# A minibinder for Hydra alpha-latrotoxin-Lt1a-like

Our target is Alpha-latrotoxin-Lt1a-like, from Hydra vulgaris.

Target sequence, possibly a single domain: NKVDFAESIGKLDLIKLLIQLGKKGTEDVLKYLHSIGYRGTKSAITCAAINGHLEVVKYLHELGYRGKEWVITCAVINGHLEVVKYLHSIGYRGEEWTINYAAENGHLEVVKYLHSIGYRGEEWTINYAAENGHLEVLKYLRSIGYRVKEWTITCAAENGYECDKWIINDAKRKGKNAKQLLKVLIDLHSIGYKSTEKAIFYAKLAGYLEAFEYLR

Starting binder: SEEEEYARSVMRMGHLEVDIALEIGNDEMLDATYAKARERLGLTDDELDARFDDLEEEYPDEFAAWLASR

A model of the two together, with the target as the first chain:
Amino acid sequence: NKVDFAESIGKLDLIKLLIQLGKKGTEDVLKYLHSIGYRGTKSAITCAAINGHLEVVKYLHELGYRGKEWVITCAVINGHLEVVKYLHSIGYRGEEWTINYAAENGHLEVVKYLHSIGYRGEEWTINYAAENGHLEVLKYLRSIGYRVKEWTITCAAENGYECDKWIINDAKRKGKNAKQLLKVLIDLHSIGYKSTEKAIFYAKLAGYLEAFEYLR
Amino acid sequence: SEEEEYARSVMRMGHLEVDIALEIGNDEMLDATYAKARERLGLTDDELDARFDDLEEEYPDEFAAWLASR
Repeated sequence: NKVDFAESIGKLDLIKLLIQLGKKGTEDVLKYLHSIGYRGTKSAITCAAINGHLEVVKYLHELGYRGKEWVITCAVINGHLEVVKYLHSIGYRGEEWTINYAAENGHLEVVKYLHSIGYRGEEWTINYAAENGHLEVLKYLRSIGYRVKEWTITCAAENGYECDKWIINDAKRKGKNAKQLLKVLIDLHSIGYKSTEKAIFYAKLAGYLEAFEYLR
Repeated sequence: SEEEEYARSVMRMGHLEVDIALEIGNDEMLDATYAKARERLGLTDDELDARFDDLEEEYPDEFAAWLASR
């Protein structure tokens, strides 16, 4: 319907759209638009951070665009290390548990950076890496003092069927992450973490017999 | 309990992801956030909504700020 279409176009943030497209020369186009009085919404810096466009983030900041504190978290979620570094340098701060997002998404260098500048996460940070099969992040977190509890490996030793079922079934259903999670479980067992008999039994029921006979 | 502490961690992350998805207008991110939380906690949609409401009661200032930002 033409009225809805015209309203939709009129509400488009052209700056946001240009940033999402990520075309070469985006900064020059933004400079021109700004020079003739065109202004985007405050979420333009968020979109630039999400998409990893460091020079656009810098330019928007120079123009006076400011996002909410969690703009840095958006860059963390998406693994854009240089944007994270820049946003930190100009005062953006995430919550202490922001490192959890880097861990769950497998962004090792962002995990290392956040730790280096004082983020410590929480007890469950290593679990987020483990459940998504991010072995190098798991190894790094362990090396800097995070403890992998029985819960992390088996999750349900004390709580029974449901946690073991979810972790093991999720590994089985999500082939991409399932293989990595299974490798993480095998690797943890090989370096001294012990699965409970309930976790081993549930892995057998879920069809991971070869891996769990090896871990036995 | 450790289960309750883990659930609070999952829900805090989910709540922030909801805020982000709503600000940028990303319905896919919103759906993925709910799916991820359901899987981590082993919950139905109704159970997740109930736990989300519980967190609203525990963190009313954060909820009020979220409403104001819509």

Every structure and every effect on binding here is computed rather than measured, so take them as informed guesses.

## Helix 1

We begin with I24S, and predicted affinity falls sharply against the starting design, our reference for now. Binder I24, at the end of helix 1, rests against target I50. With serine there, the binder has no reliable placement. Presumably a small, polar side chain cannot cover that hydrophobic spot.

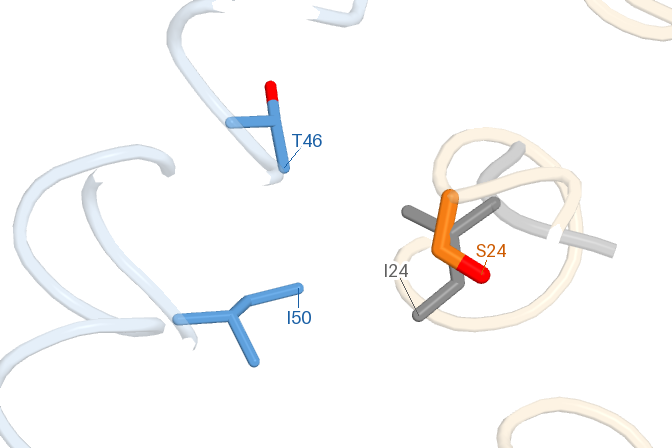
I24S beside target T46 and I50, with the old side chain in gray, the new one in orange and target residues in blue. Only one of the repeated predictions is pictured each time, with dashes for its possible hydrogen bonds; only those that persist from model to model count as bonds in the text.

With R12W, predicted affinity falls. Binder R12 does two jobs, lying against target W97 and forming a salt bridge with target E122. Tryptophan does only the first, and binder S9 also loses its hydrogen bond to E122. New contacts with target W124 and W151 appear elsewhere, but apparently do not compensate.

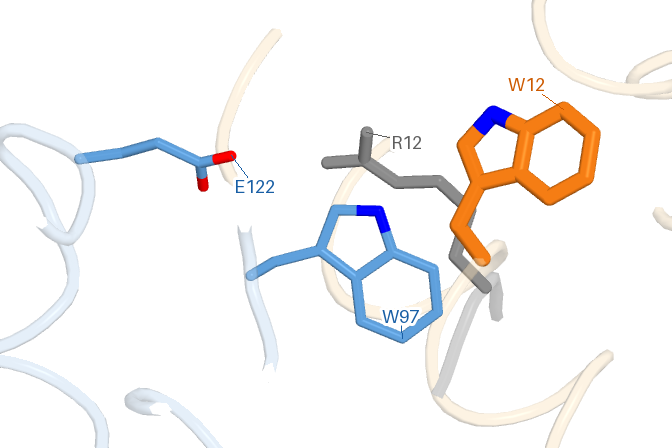
R12W with target W97 and E122.

## Helix 2 and the loop before it

Now take M29F, in helix 2. Predicted affinity drops steeply. Binder M29 has no lasting contact with the target, yet the mutant cannot be placed with confidence. The contacts do not explain this, though a rigid ring might disturb the binder's own packing.

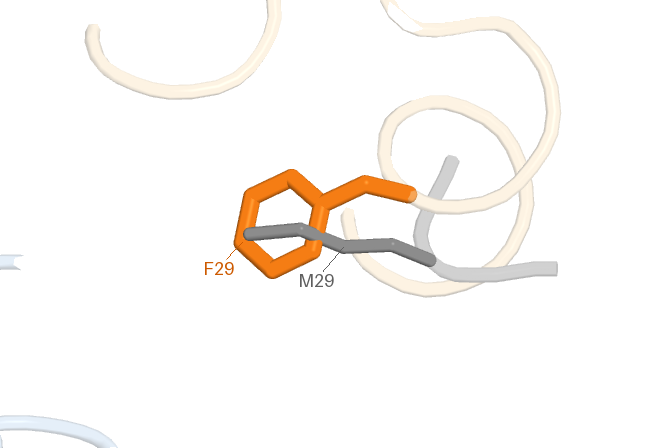
M29F laid onto the reference pose, with no target residue near enough to draw.

R40M brings a large fall in predicted affinity. Binder R40 forms salt bridges with target E104 and E131 and leans on target Y128. Methionine is also long and flexible, but uncharged, and the binding mode becomes uncertain. That suggests this acidic patch needs a positive partner.

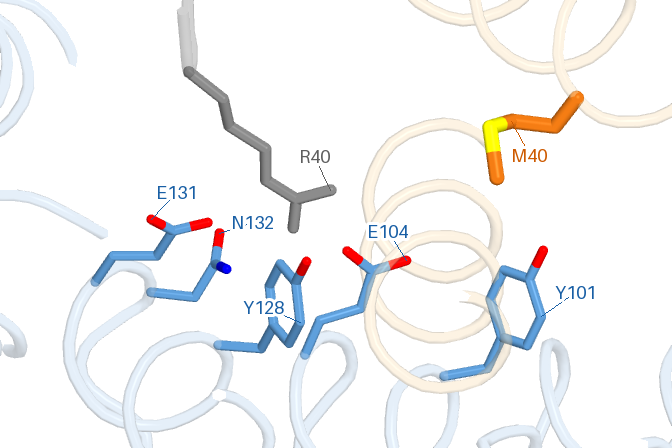
R40M on the reference pose, among target Y101, E104, Y128, E131 and N132.

What about R40P? Predicted affinity falls far below the reference, and no convincing complex emerges. Proline cannot form the salt bridges either, and it may distort helix 2. Since helix-friendly methionine fares badly too, the missing charge is the simpler shared explanation.

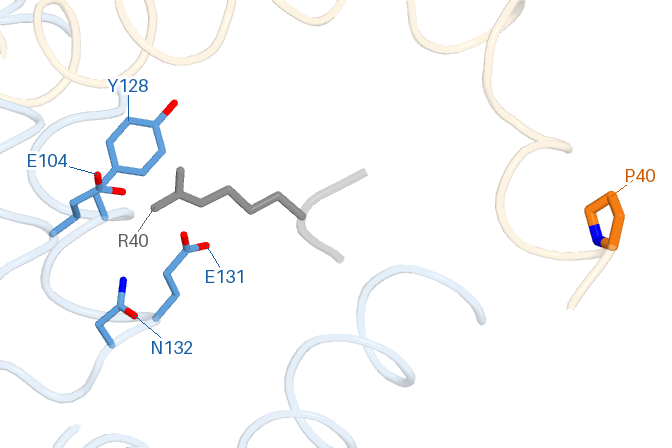
R40P on the reference pose, with target E104, Y128, E131 and N132.

One helical turn away, K36Y lowers predicted affinity greatly. Binder K36 pairs with target E104, in the same acidic patch. With bulky, neutral tyrosine, the binder's position is in doubt, which again points to a need for positive charge on this face.

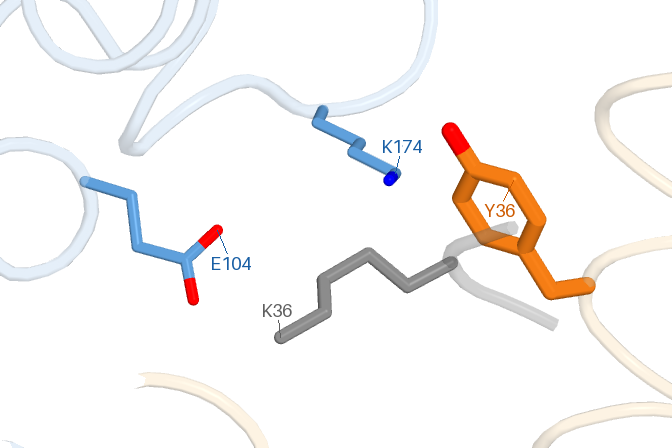
K36Y overlaid on the reference pose, with target E104 and K174.

In the loop we have N26D, and predicted affinity rises. Neither asparagine nor aspartate steadily touches the target. Farther off, binder Y6 gains contact with target W151, and binder S9 with target W124. Aspartate may stabilize the start of helix 2, as it often does at a helix's amino end, but that is an inference. We carry N26D forward in the new reference.

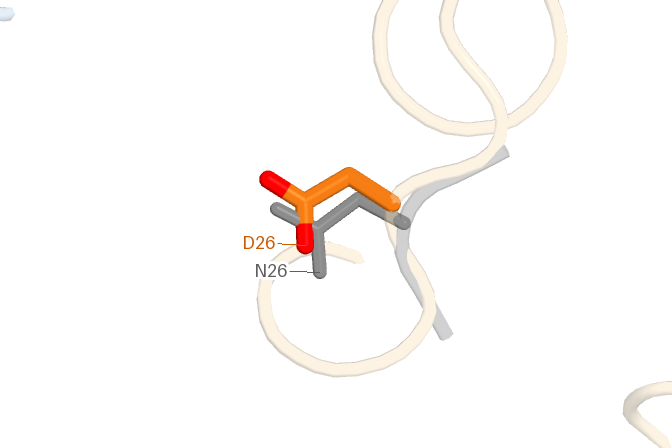
N26D, with no target residue within drawing range.

## Along the face of helix 1

On that background, R12I sends predicted affinity down sharply. Isoleucine still meets target W97, but the salt bridge to target E122 goes, along with the hydrogen bond from binder S9 to that glutamate. Tryptophan shows the same losses, so hydrophobic contact alone seems insufficient here.

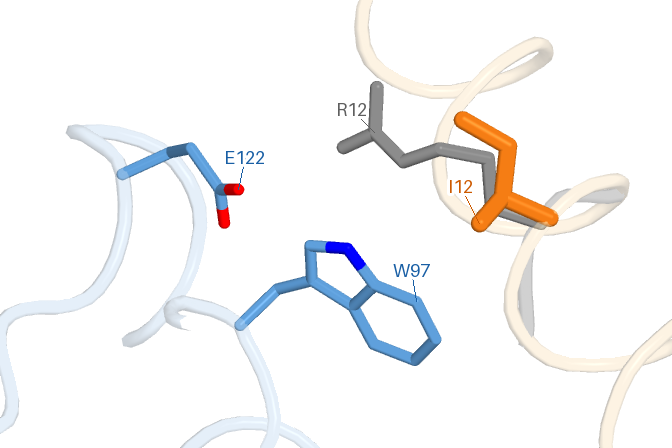
R12I alongside target W97 and E122.

Next comes L16Q, for which predicted affinity falls a long way. In the reference, binder L16 nestles among target W70, T73 and Y101. The mutant has no dependable pose, probably because burying a polar amide against this largely aromatic surface is costly.

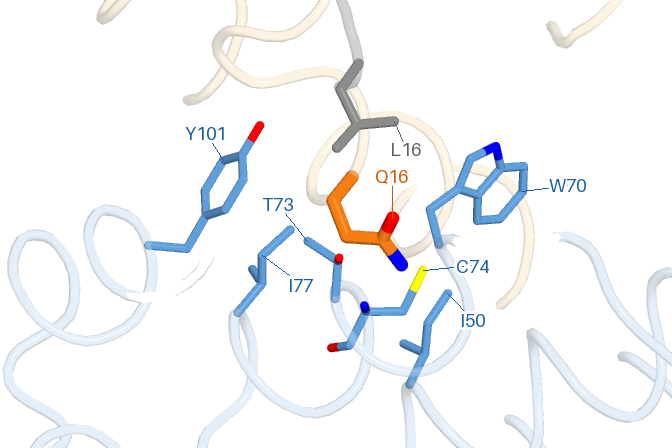
L16Q on the reference pose, with target I50, W70, T73, C74, I77 and Y101.

Its neighbor gives us E17F, and the fall in predicted affinity is large. Binder E17 touches target Y101 and sits near the like charge of target E104. You might expect removing that repulsion to help, yet the phenylalanine mutant cannot be positioned reliably. The contacts leave the reason open.

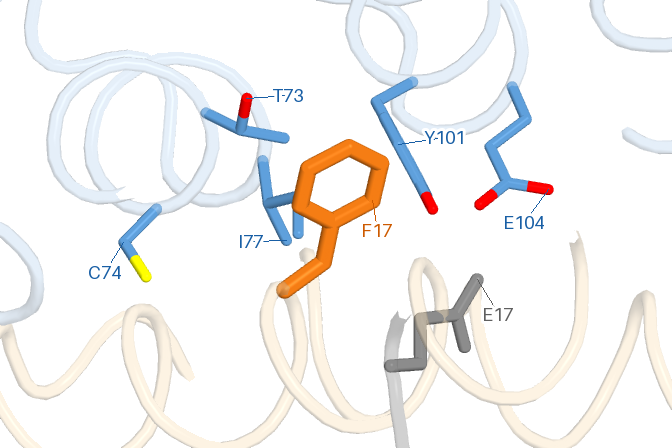
E17F on the reference pose, with target T73, C74, I77, Y101 and E104.

With M13I, predicted affinity drops heavily. Binder M13 reaches among target W97, N100, Y101 and Y128, and makes a backbone hydrogen bond to Y101. Isoleucine is hydrophobic too, but leaves the complex uncertain. Shape likely matters, since a shorter chain that branches near the backbone cannot thread between rings as methionine does.

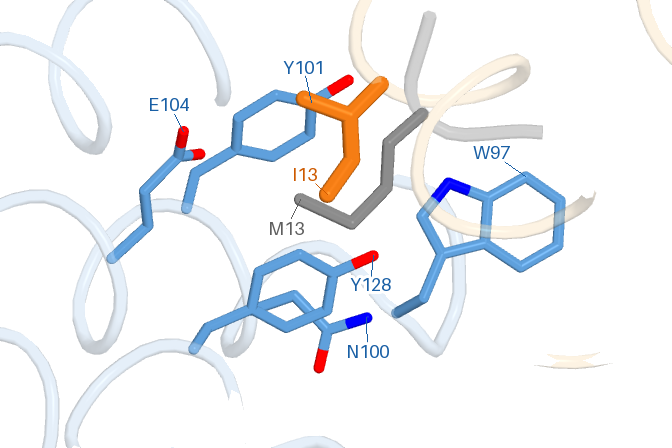
M13I surrounded by target W97, N100, Y101, E104 and Y128.

At the start of the helix, E2L cuts predicted affinity severely. In the current reference, binder E2 lies against target W124 and W151, whereas leucine keeps only W151. Binder E3 also comes close to target E158, a like charge. Both the lost contact and the new repulsion may contribute.

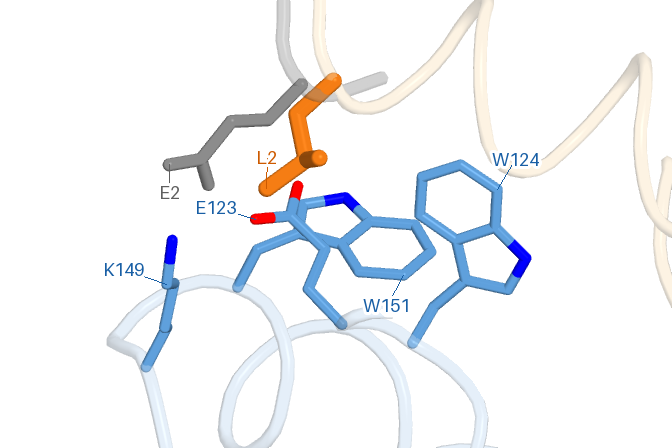
E2L with target E123, W124, K149 and W151.

## Helix 4 and the middle of helix 1

Over in helix 4, W66Y raises predicted affinity. Neither ring makes a persistent contact with the target, and the only difference in contacts is that binder I24 stops touching target C47. That hardly explains a gain; perhaps the smaller ring suits the binder's own fold. The reference now carries N26D+W66Y.

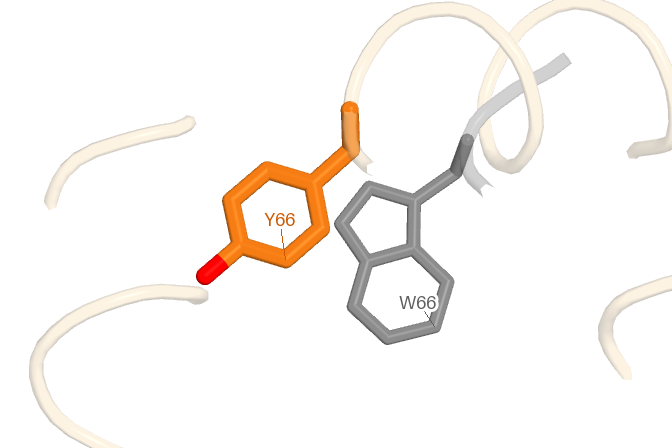
W66Y, with no target residue close enough to show.

What does L16Q do in this new reference? Predicted affinity falls steeply. Here binder L16 sits against target W70, W97 and Y101, and glutamine once more leaves the binder without a trustworthy placement. Seeing this on both backgrounds strengthens the case for a nonpolar side chain.

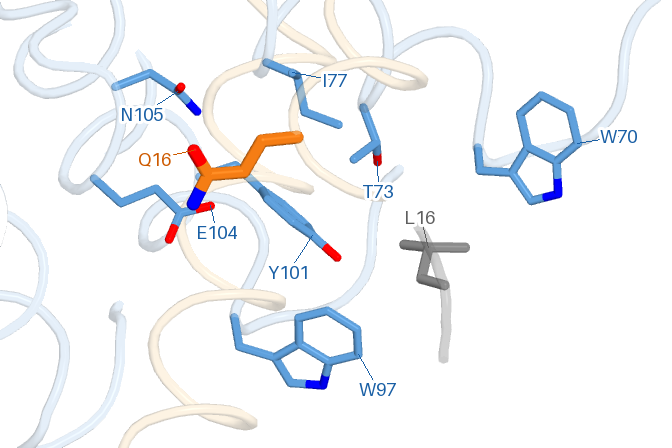
L16Q on the updated reference pose, with target residues including W70, T73, W97 and Y101.

Back in helix 4, E62L produces a large drop in predicted affinity. Position 62 has no steady target contact before or after. However, binder E23 and E58 lose their salt bridges to target K68, and binder V10 loses its packing against target Y128. The effect looks indirect, possibly through how the binder's helices sit together.

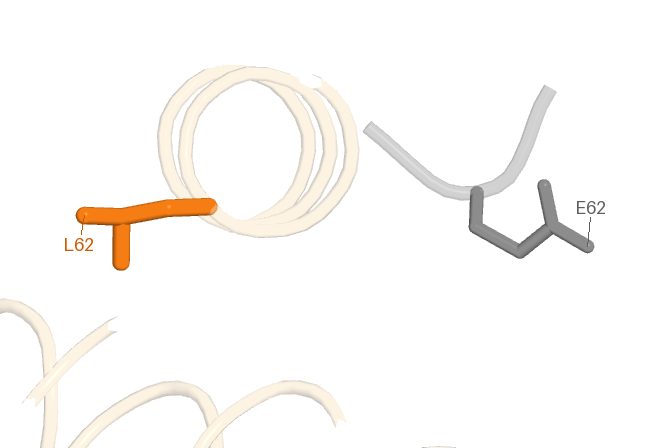
E62L with the old binder laid onto the new pose, and no target residue near enough to draw.

With E17L, predicted affinity falls sharply. Leucine keeps the contact with target Y101, adds one with target I77 and removes the like charge near target E104, but the binder shifts on the target. Since phenylalanine also does poorly, glutamate may help set the binding geometry in a way these contacts do not reveal.

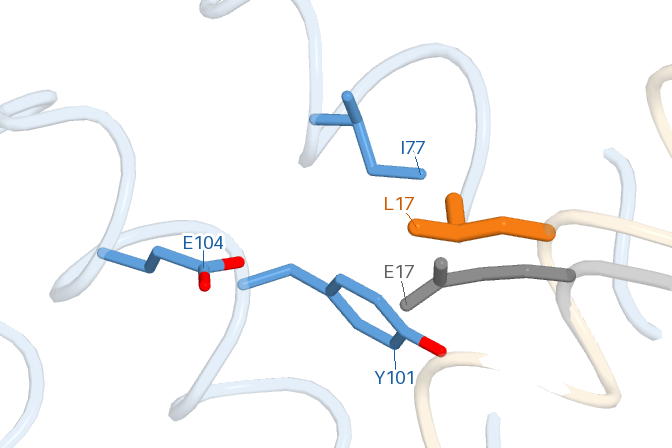
E17L with target I77, Y101 and E104.

## The whole interface

The best design overall is N26D+W66Y, with a predicted affinity far above the start and a confidently modelled interface.

Its sequence: SEEEEYARSVMRMGHLEVDIALEIGDDEMLDATYAKARERLGLTDDELDARFDDLEEEYPDEFAAYLASR

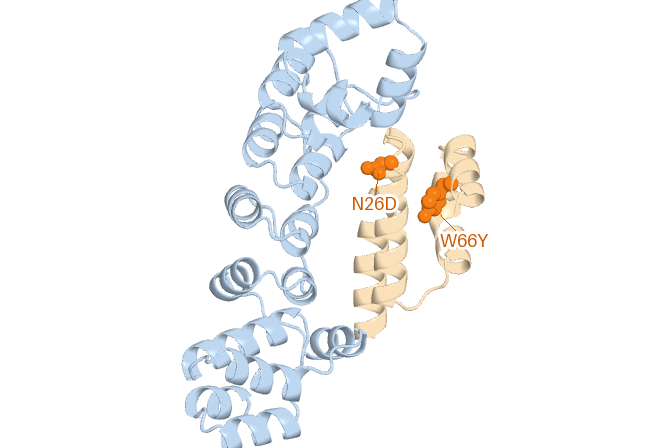
The final complex, with the target in pale blue, the binder in pale orange and the N26D and W66Y side chains as orange spheres.

So what does this target want? The predictions favor a helix laid along its aromatic surface. Flexible binder M13 fits among target W97, Y101 and Y128, while nonpolar binder L16 and I24 cover the stretch from target Y101 and W70 to I50. Binder Y6, S9, V10 and I20 also line this face, though no mutant tests them.

Around that core, the predictions favor complementary charges: binder R12 for target E122, binder K36 for target E104, and binder R40 for target E104 and E131. In the final model, binder E2 also pairs with target K149, and binder E23 and E58 with target K68. Away from direct contact, aspartate is preferred at binder position 26 and tyrosine at 66, although M29F and E62L show that such positions are not free to vary.

The predictions argue against neutralizing the binder's positive residues at the interface, putting polar side chains at 16 or 24, branching at 13, or replacing its glutamates at 2 and 17 with hydrophobic residues, even where the local chemistry looks inviting.